The target is a mobilization protein from Bacteroides. Its binding site is a helical surface where nonpolar side chains lie among charged and polar ones.

Target sequence: MRNYSSGYTVQIDSTDKQEHRIRLITQLENCTNHIRSLQERLRSDITKLKPIELERLLDDYRAEQIRYDNLSRELDGHNTAAKTAAAKERWRKQNRDRRKKLHY

Starting minibinder, 88 residues: MSERIDRRKLRELLEKLGKLEYIVKNKKKRKGISDDDLMEIVLQLFREVNEIISSDDSKIKDEAKDITDRLLDLLVEIADRKRRRRRR

Here is the predicted structure of the unmutated complex.
């Protein structure tokens, strides 16, 4: 339903799905960079932080972890839907080792 | 020589970290250990690992960074528990 916030439903199926997938990947990359930056700041500053500053940084870190999980789940759902349309024949060849993270 | 001392300290830190992760994940409160006490213990381990993380040995450096990531996860869990308790 997120795709209808603008009130238009003019959609070219594969192109729009590809653009949405790219946006999700970009957002995941930005989220990962933010998490890494928070980790580095905490590593370097943790013994110098006042309790309220530490609590605020830990809150930010947790919020970004949750955001990462939400984006990851949305990307996995997007990938599954795209593969279902294209991979009906490939389901017979399913690989049991599909636990690797999806990138892109 | 200092590399051997760092590896021993790293091993000791990993053991302490594993015990602490068990205590934090245990739903039952451990015998009078408050969330503030747990927070202080995690911060002390942070100080100890920071002494090693400047090591010239890249393998020791990488393992020390992994320990800090696990310590950060513990801090987040403890802070979340403290926040829930303050609301009640």
């Amino acid at each position: 339903m997120r795709n209808y916030s603008s009130g238009y439903t003019v959609q070219i199926d594969s192109t729009d799905k590809q653009e949405h997938r790219i946006r999700l990947i970009t957002q995941l990359e930005n989220c990962t960079n933010h998490i890494r930056s928070l980790q580095e700041r905490l590593r370097s500053d943790i013994t110098k932080l006042k309790p309220i500053e530490l609590e605020r940084l830990l809150d930010d870190y947790r919020a970004e972890q949750i955001r990462y999980d939400n984006l990851s789940r949305e990307l996995d759902g997007h990938n599954t839907a795209a593969k279902t349309a294209a991979a009906k024949e490939r389901w017979r060849k399913q690989n049991r080792d599909r636990r690797k993270k999806l990138h892109y | 020589m200092s590399e051997r001392i760092d590896r021993r300290k790293l091993r000791e830190l990993l053991e302490k970290l594993g015990k602490l992760e068990y205590i934090v994940k245990n739903k039952k409160k451990r015998k009078g250990i408050s969330d503030d006490d747990l927070m202080e213990i995690v911060l002390q381990l942070f100080r100890e690992v920071n002494e090693i993380i400047s090591s010239d040995d890249s393998k020791i450096k990488d393992e020390a960074k992994d320990i800090t990531d696990r310590l950060l996860d513990l801090l987040v869990e403890i802070a979340d528990r403290k926040r829930r308790r303050r609301r009640r």

From binder helix 2, Leu43 and Phe46 rest against target Ile46, and Arg47 against target Thr47. From helix 3, Leu72, Leu75 and Val76 cover a patch that includes target Leu42, Leu58 and Tyr61. Binder Asp69, Asp80 and Arg83 form salt bridges with target Arg43, Arg62 and Asp59, respectively.

All structures and outcomes here are computed, and none has been tested experimentally. Each trial edits the working design, meaning the best binder so far, and is compared with it.

In trial 1, F46Y/R47F is predicted to harm binding. The original helix 2 residues meet target Ile46 and Thr47, whereas the variant cannot be placed reliably. Adding a hydroxyl at a nonpolar contact or exchanging a flexible cation for a ring could each be responsible.

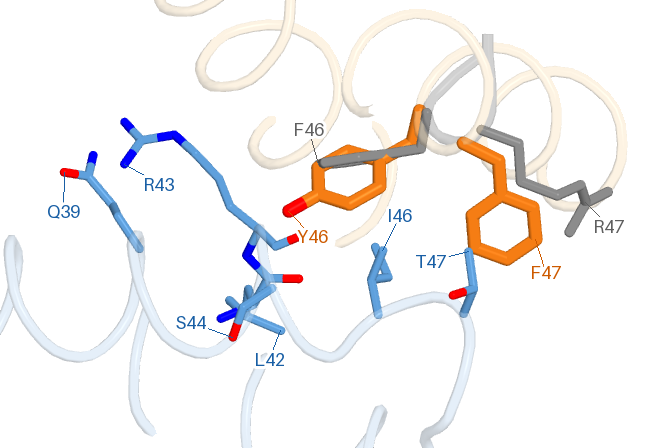
F46Y/R47F is overlaid on the earlier pose near target Arg43, Ile46 and Thr47, with old side chains gray, new ones orange and target residues blue. Throughout, dashed lines are the polar contacts of just the one model drawn; the text counts only contacts that most of the models share.

In trial 2, D80I leaves modelled binding about the same. This helix 3 position gives up its salt bridge to target Arg62 but still lies against that residue, suggesting that the charge pair is dispensable. The edit is not kept.

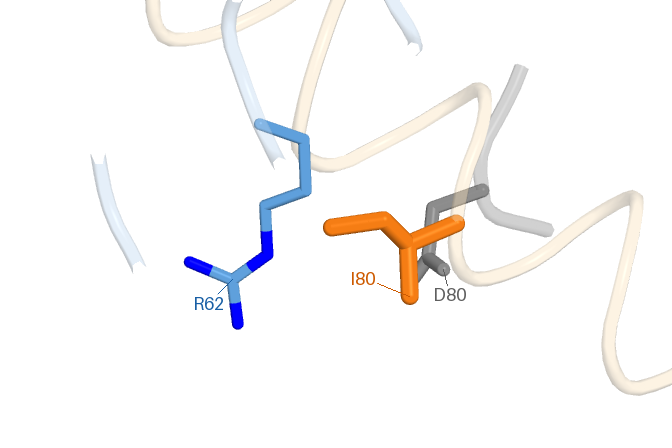
D80I is shown beside target Arg62.

In trial 3, the binder carrying F46N/D69Q is computed to bind less favorably. The edits remove the ring that covers target Ile46 and the charge that pairs with target Arg43. No dependable pose emerges, and either loss could matter.

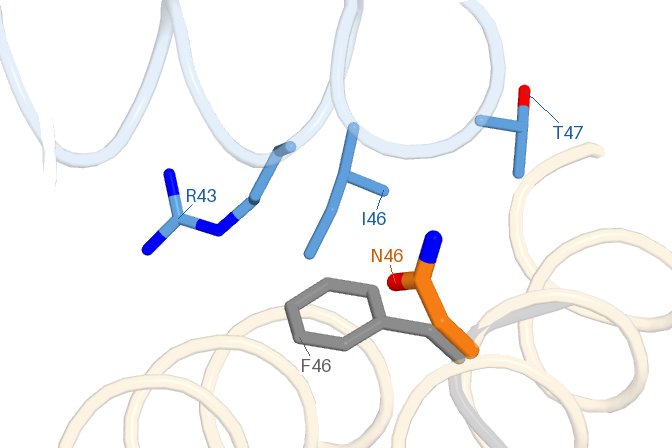
F46N is overlaid on the earlier pose near target Arg43, Ile46 and Thr47.

In trial 4, the I53S variant's predicted affinity falls below that of the working design. Binder Ile53, on helix 2, only grazes target Arg43, and the variant's placement is uncertain, so contacts explain little. Serine may support the binder's helical fold less well.

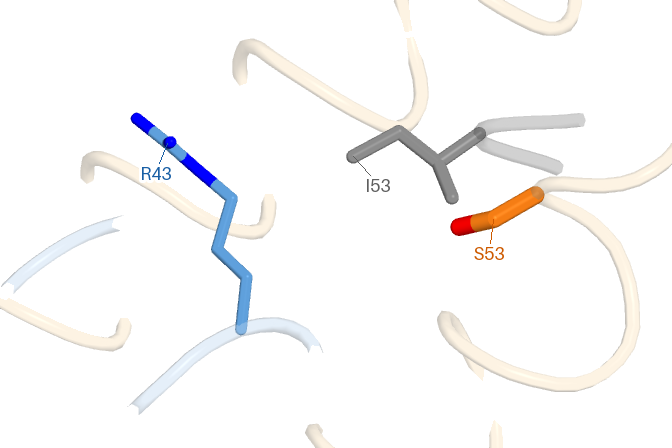
I53S is shown with target Arg43.

Trial 5, I67Y/D80Q, gives a better predicted binder. On helix 3, neither isoleucine nor tyrosine at position 67 steadily touches the target, while Gln80 trades the salt bridge for glancing contact with target Asp59 and Arg62. Binder Phe46 gains contact with target Arg43, and binder Val76 with target Leu58. The interface may settle more closely, though neither edit can be credited alone. Both enter the working design.

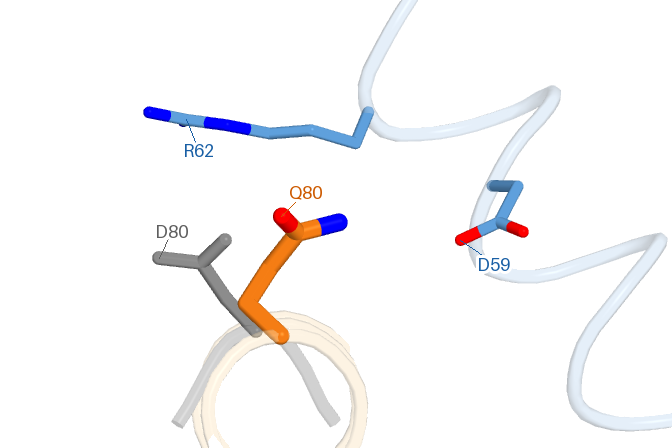
D80Q is shown with target Asp59 and Arg62.

In trial 6, R47H/V76W is predicted to be very harmful. Binder Arg47 originally meets target Thr47, and binder Val76 nestles among target Leu58, Tyr61 and Arg62. The variant has no reliable pose. Tryptophan may be too large for that space, although the histidine could contribute.

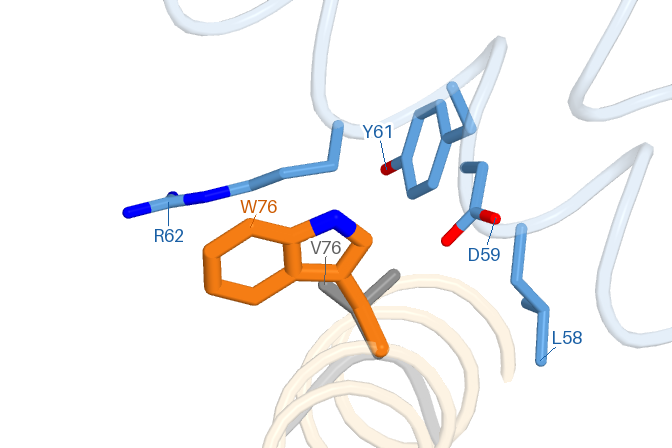
V76W is overlaid on the earlier pose near target Leu58, Tyr61 and Arg62.

In trial 7, A79L makes modelled binding much stronger. On helix 3, alanine scarcely reaches target Leu58, whereas leucine lies against both Leu58 and Glu55 of the target. Binder Arg83 also gains a salt bridge to target Glu55, and binder Asp69 a contact with target Gln39. The longer nonpolar side chain probably fills unused space. The edit joins the working design.

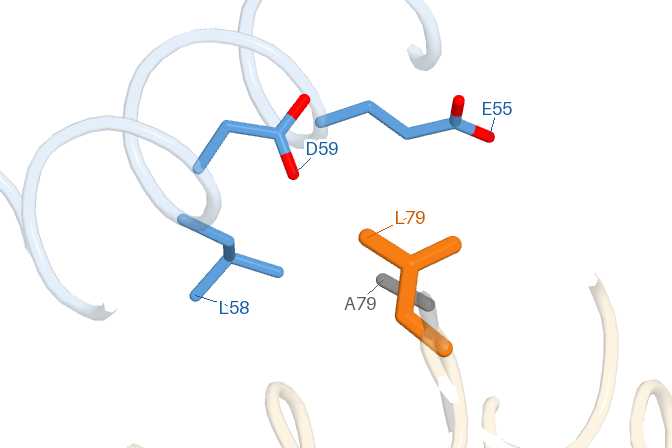
A79L is shown with target Glu55, Leu58 and Asp59.

In trial 8, the binder carrying R70Y/R83T is computed to bind far less favorably. On helix 3, position 70 has no lasting target contact either way, but Thr83 forfeits the salt bridges to target Glu55 and Asp59. Binder Asp69 and Leu72 also lose contact with target Gln39 and Tyr61, respectively. Lost charge pairing is a plausible cause, though it is not isolated.

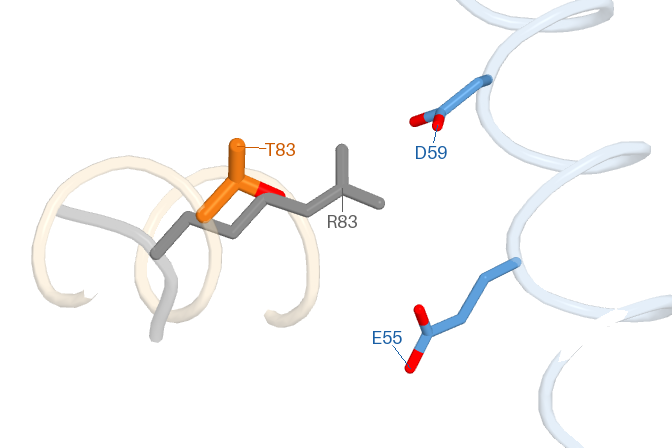
R83T is shown with target Glu55 and Asp59.

In trial 9, the D69N variant's expected affinity stays about level. Asparagine still touches target Gln39 and replaces the salt bridge to target Arg43 with a hydrogen bond, while binder Ile53 settles against that arginine. A neutral polar partner appears sufficient, but the edit is not adopted.

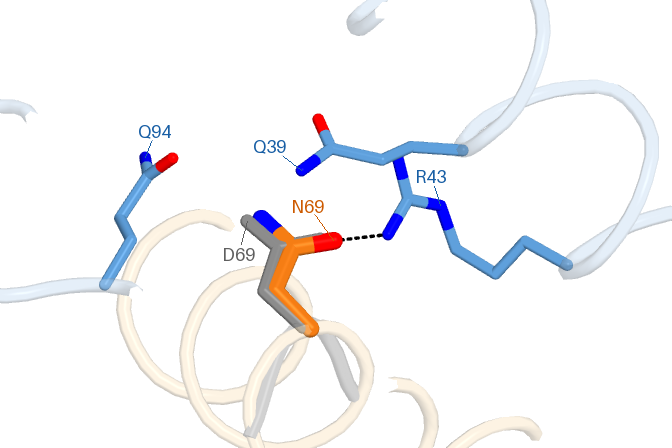
D69N is shown near target Gln39 and Arg43, with the old binder overlaid on the new pose.

Trial 10, F46V, gives a worse predicted binder. Valine still meets target Ile46 but no longer reaches target Arg43. Binder Thr68 loses its hydrogen bond to that arginine, and binder Leu72 its contact with target Tyr61. The larger ring probably helps seat both helices.

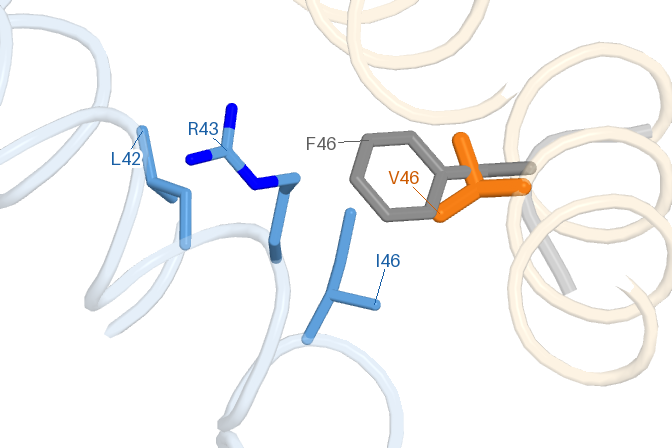
F46V is shown with target Leu42, Arg43 and Ile46.

In trial 11, N50H is predicted to have little effect on binding. Asn50, on binder helix 2, hydrogen bonds to the backbone of target Arg43. In a different pose, histidine bonds to the backbone of target Leu49 and touches target Ile46, Pro51 and Leu54. The new contacts may offset the old, and the working design is unchanged.

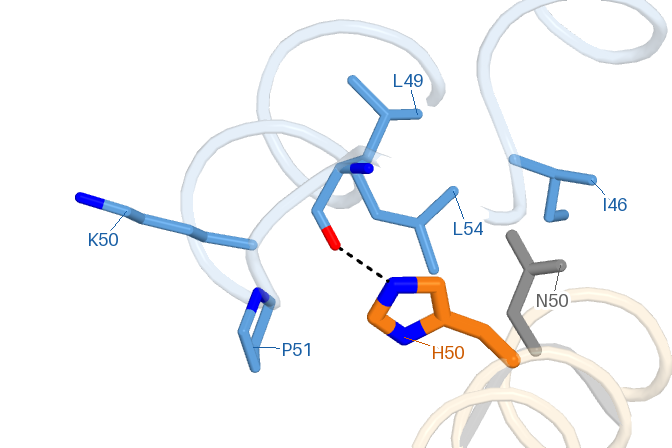
N50H is shown near target Ile46, Leu49, Pro51 and Leu54, with the old binder overlaid on the new pose.

In trial 12, L43I/D69N leaves modelled binding roughly unchanged. Binder Leu43 lies against target Ile46 and Leu54, while isoleucine only brushes the latter. Binder Asn69 again hydrogen bonds to target Arg43, and binder Ile53 gains contact there. Reduced packing at binder position 43 seems tolerable in this combination. Neither edit is kept.

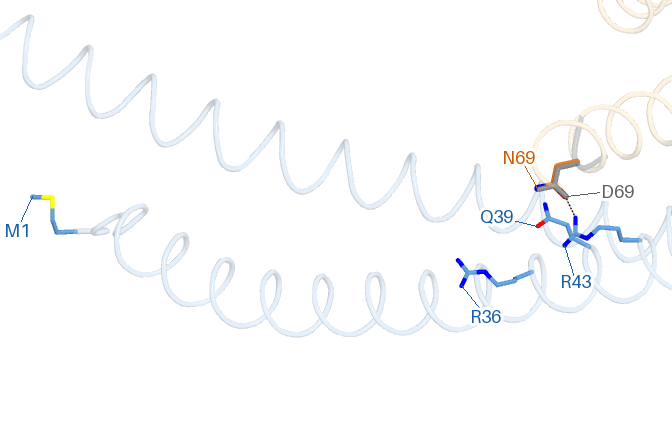
D69N is shown with target Arg36, Gln39 and Arg43.

In trial 13, the binder carrying N50Y/D69L is computed to bind far less favorably. Both original residues engage target Arg43, one at its backbone and one at its charged group, and the variant cannot be positioned with confidence. Tyrosine's bulk, leucine's lack of a polar group, or both may be responsible.

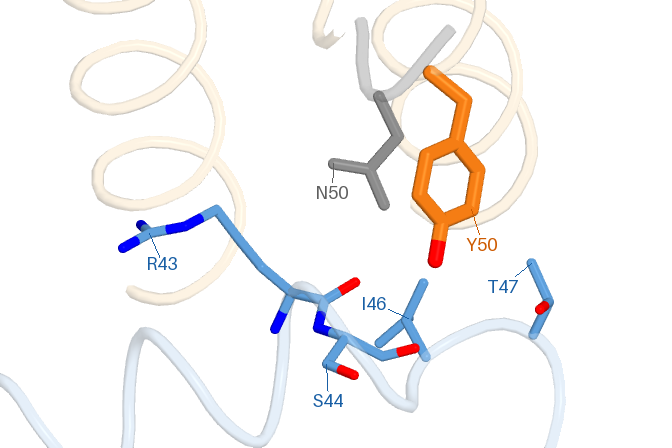
N50Y is overlaid on the earlier pose near target Arg43, Ile46 and Thr47.

In trial 14, the I53E/K65E variant's predicted affinity drops. As before, binder position 53 grazes target Arg43 and position 65, on helix 3, rests against it, with neither glutamate forming a salt bridge. Binder Leu43, Phe46 and Arg47 lose contact with target Leu54, Arg43 and Thr47, respectively, suggesting that helix 2 sits less well.

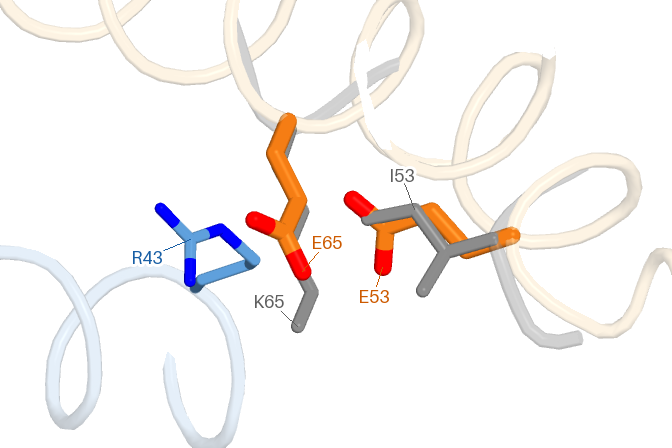
I53E/K65E is shown with target Arg43.

Trial 15, D69I/Q80P, gives a much worse predicted binder. The original residues pair with target Arg43 and lean on target Arg62, and no trustworthy pose remains. Isoleucine offers arginine no polar partner, and proline may distort helix 3, but their effects cannot be separated.

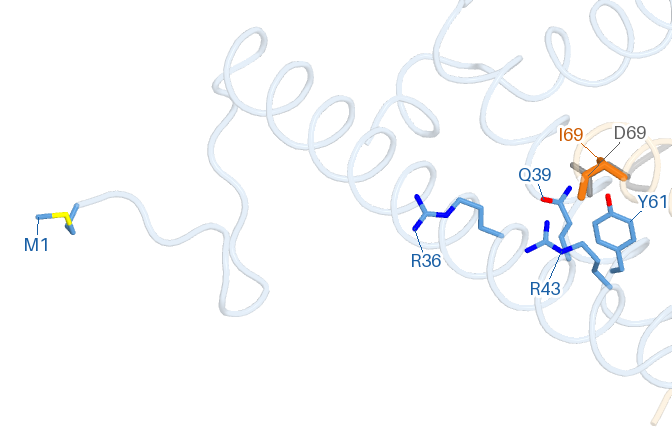
D69I is shown with target Gln39, Arg43 and Tyr61.

In trial 16, L75K is predicted to damage binding severely. Binder Leu75, on helix 3, lies against target Leu58, and the variant has no well-defined placement. The likely cost is burying a charge at a nonpolar contact.

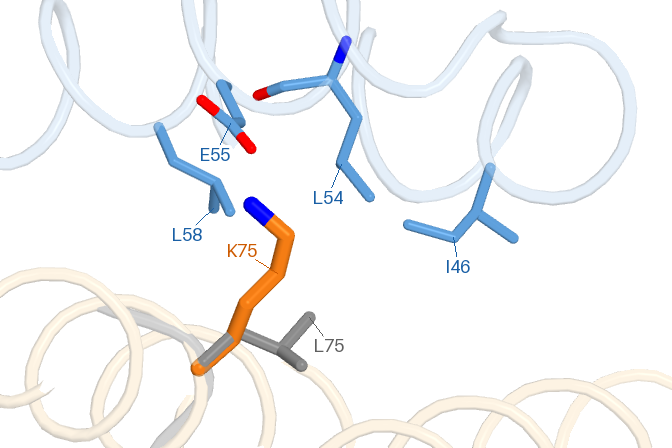
L75K is overlaid on the earlier pose near target Ile46, Leu54 and Leu58.

In trial 17, K27P/N50H makes modelled binding neither clearly tighter nor looser. Binder position 27, in a loop, has no steady target contact before or after. In an altered pose, binder His50 again exchanges the backbone bond to target Arg43 for one to target Leu49, with nonpolar contacts nearby. Neither edit is carried forward.

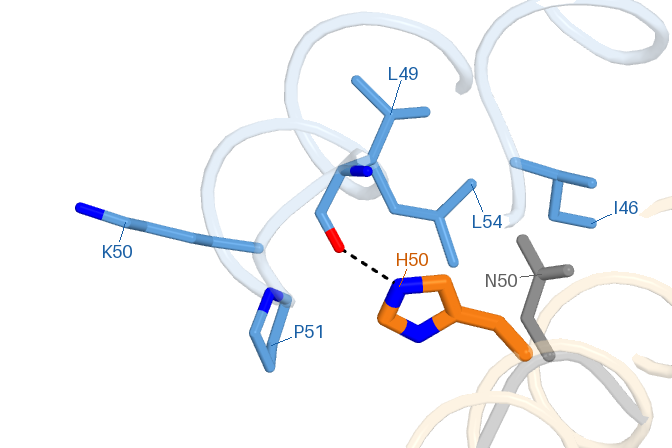
N50H appears beside target Ile46, Leu49, Pro51 and Leu54, with the old binder overlaid on the new pose.

In trial 18, the binder carrying L72K/Q80K is computed to bind much less favorably. Binder Leu72 sits among target Gln39, Leu42 and Tyr61, but in a changed pose its replacement meets target Leu54 and the backbone of target Leu49. Binder position 80 loses contact with target Arg62. Charge in the nonpolar patch and repulsion from that arginine are both plausible causes.

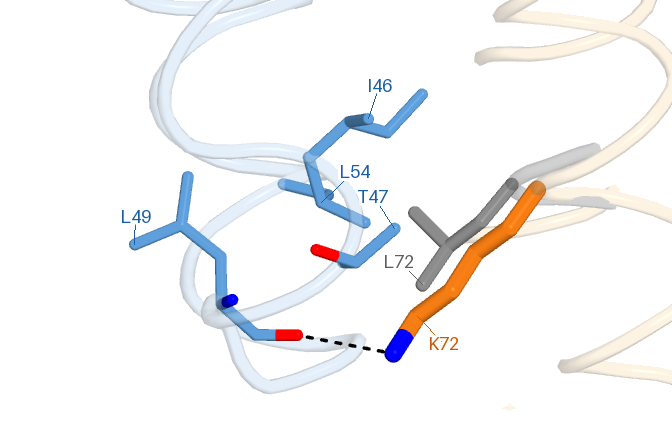
L72K is shown near target Leu49 and Leu54, with the old binder overlaid on the new pose.

In trial 19, the N50K variant's expected affinity sinks far below that of the working design. The pose changes, and lysine replaces the backbone bond to target Arg43 with bonds to the backbone of target Ile46, Thr47 and Leu49, also touching target Leu54. These contacts do not explain the loss, since histidine shifts the pose without a similar penalty.

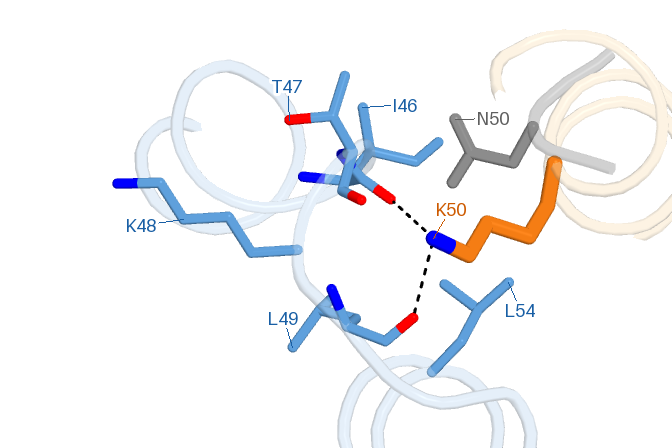
N50K is shown near target Ile46, Thr47, Leu49 and Leu54, with the old binder overlaid on the new pose.

The best design overall carries I67Y/A79L/D80Q. Its interface is modelled with confidence, and it is predicted to bind far better than the starting design.

Final sequence: MSERIDRRKLRELLEKLGKLEYIVKNKKKRKGISDDDLMEIVLQLFREVNEIISSDDSKIKDEAKDYTDRLLDLLVEILQRKRRRRRR

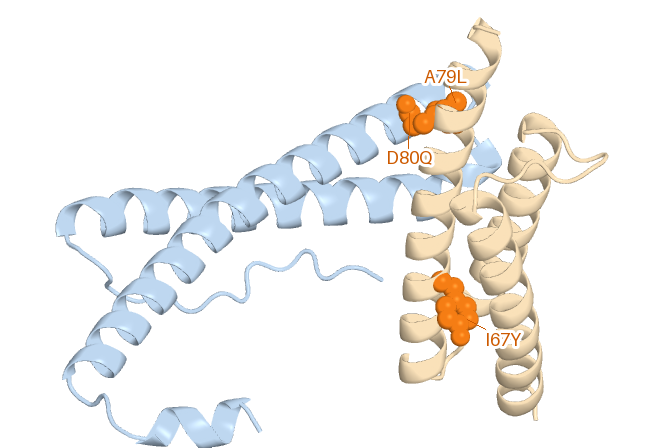
The final complex is shown with the target pale blue, the binder pale orange and side chains that differ from the start as orange spheres.

The predictions favor a nonpolar ridge on binder helix 3, made of Leu72, Leu75, Val76 and Leu79, over target Leu42, Leu58 and Tyr61. Leucine at binder position 79 is the clearest single gain. On helix 2, they favor phenylalanine at position 46, spanning target Arg43 and Ile46, and isoleucine at 53.

Around this core, the favored binder has aspartate or asparagine at 69 facing target Arg43, asparagine or histidine at 50 bonding to the target backbone, and probably arginine at 83 for target Glu55 and Asp59. Binder position 80 needs no negative charge, and glutamine there is favored together with Tyr67.

The predictions disfavor lysine at binder positions 50 and 75, valine at 46 and serine at 53. With less certainty, because the edits come in pairs, they also disfavor lysine at 72, tryptophan at 76, nonpolar residues at 69, proline at 80 and glutamates at 53 and 65.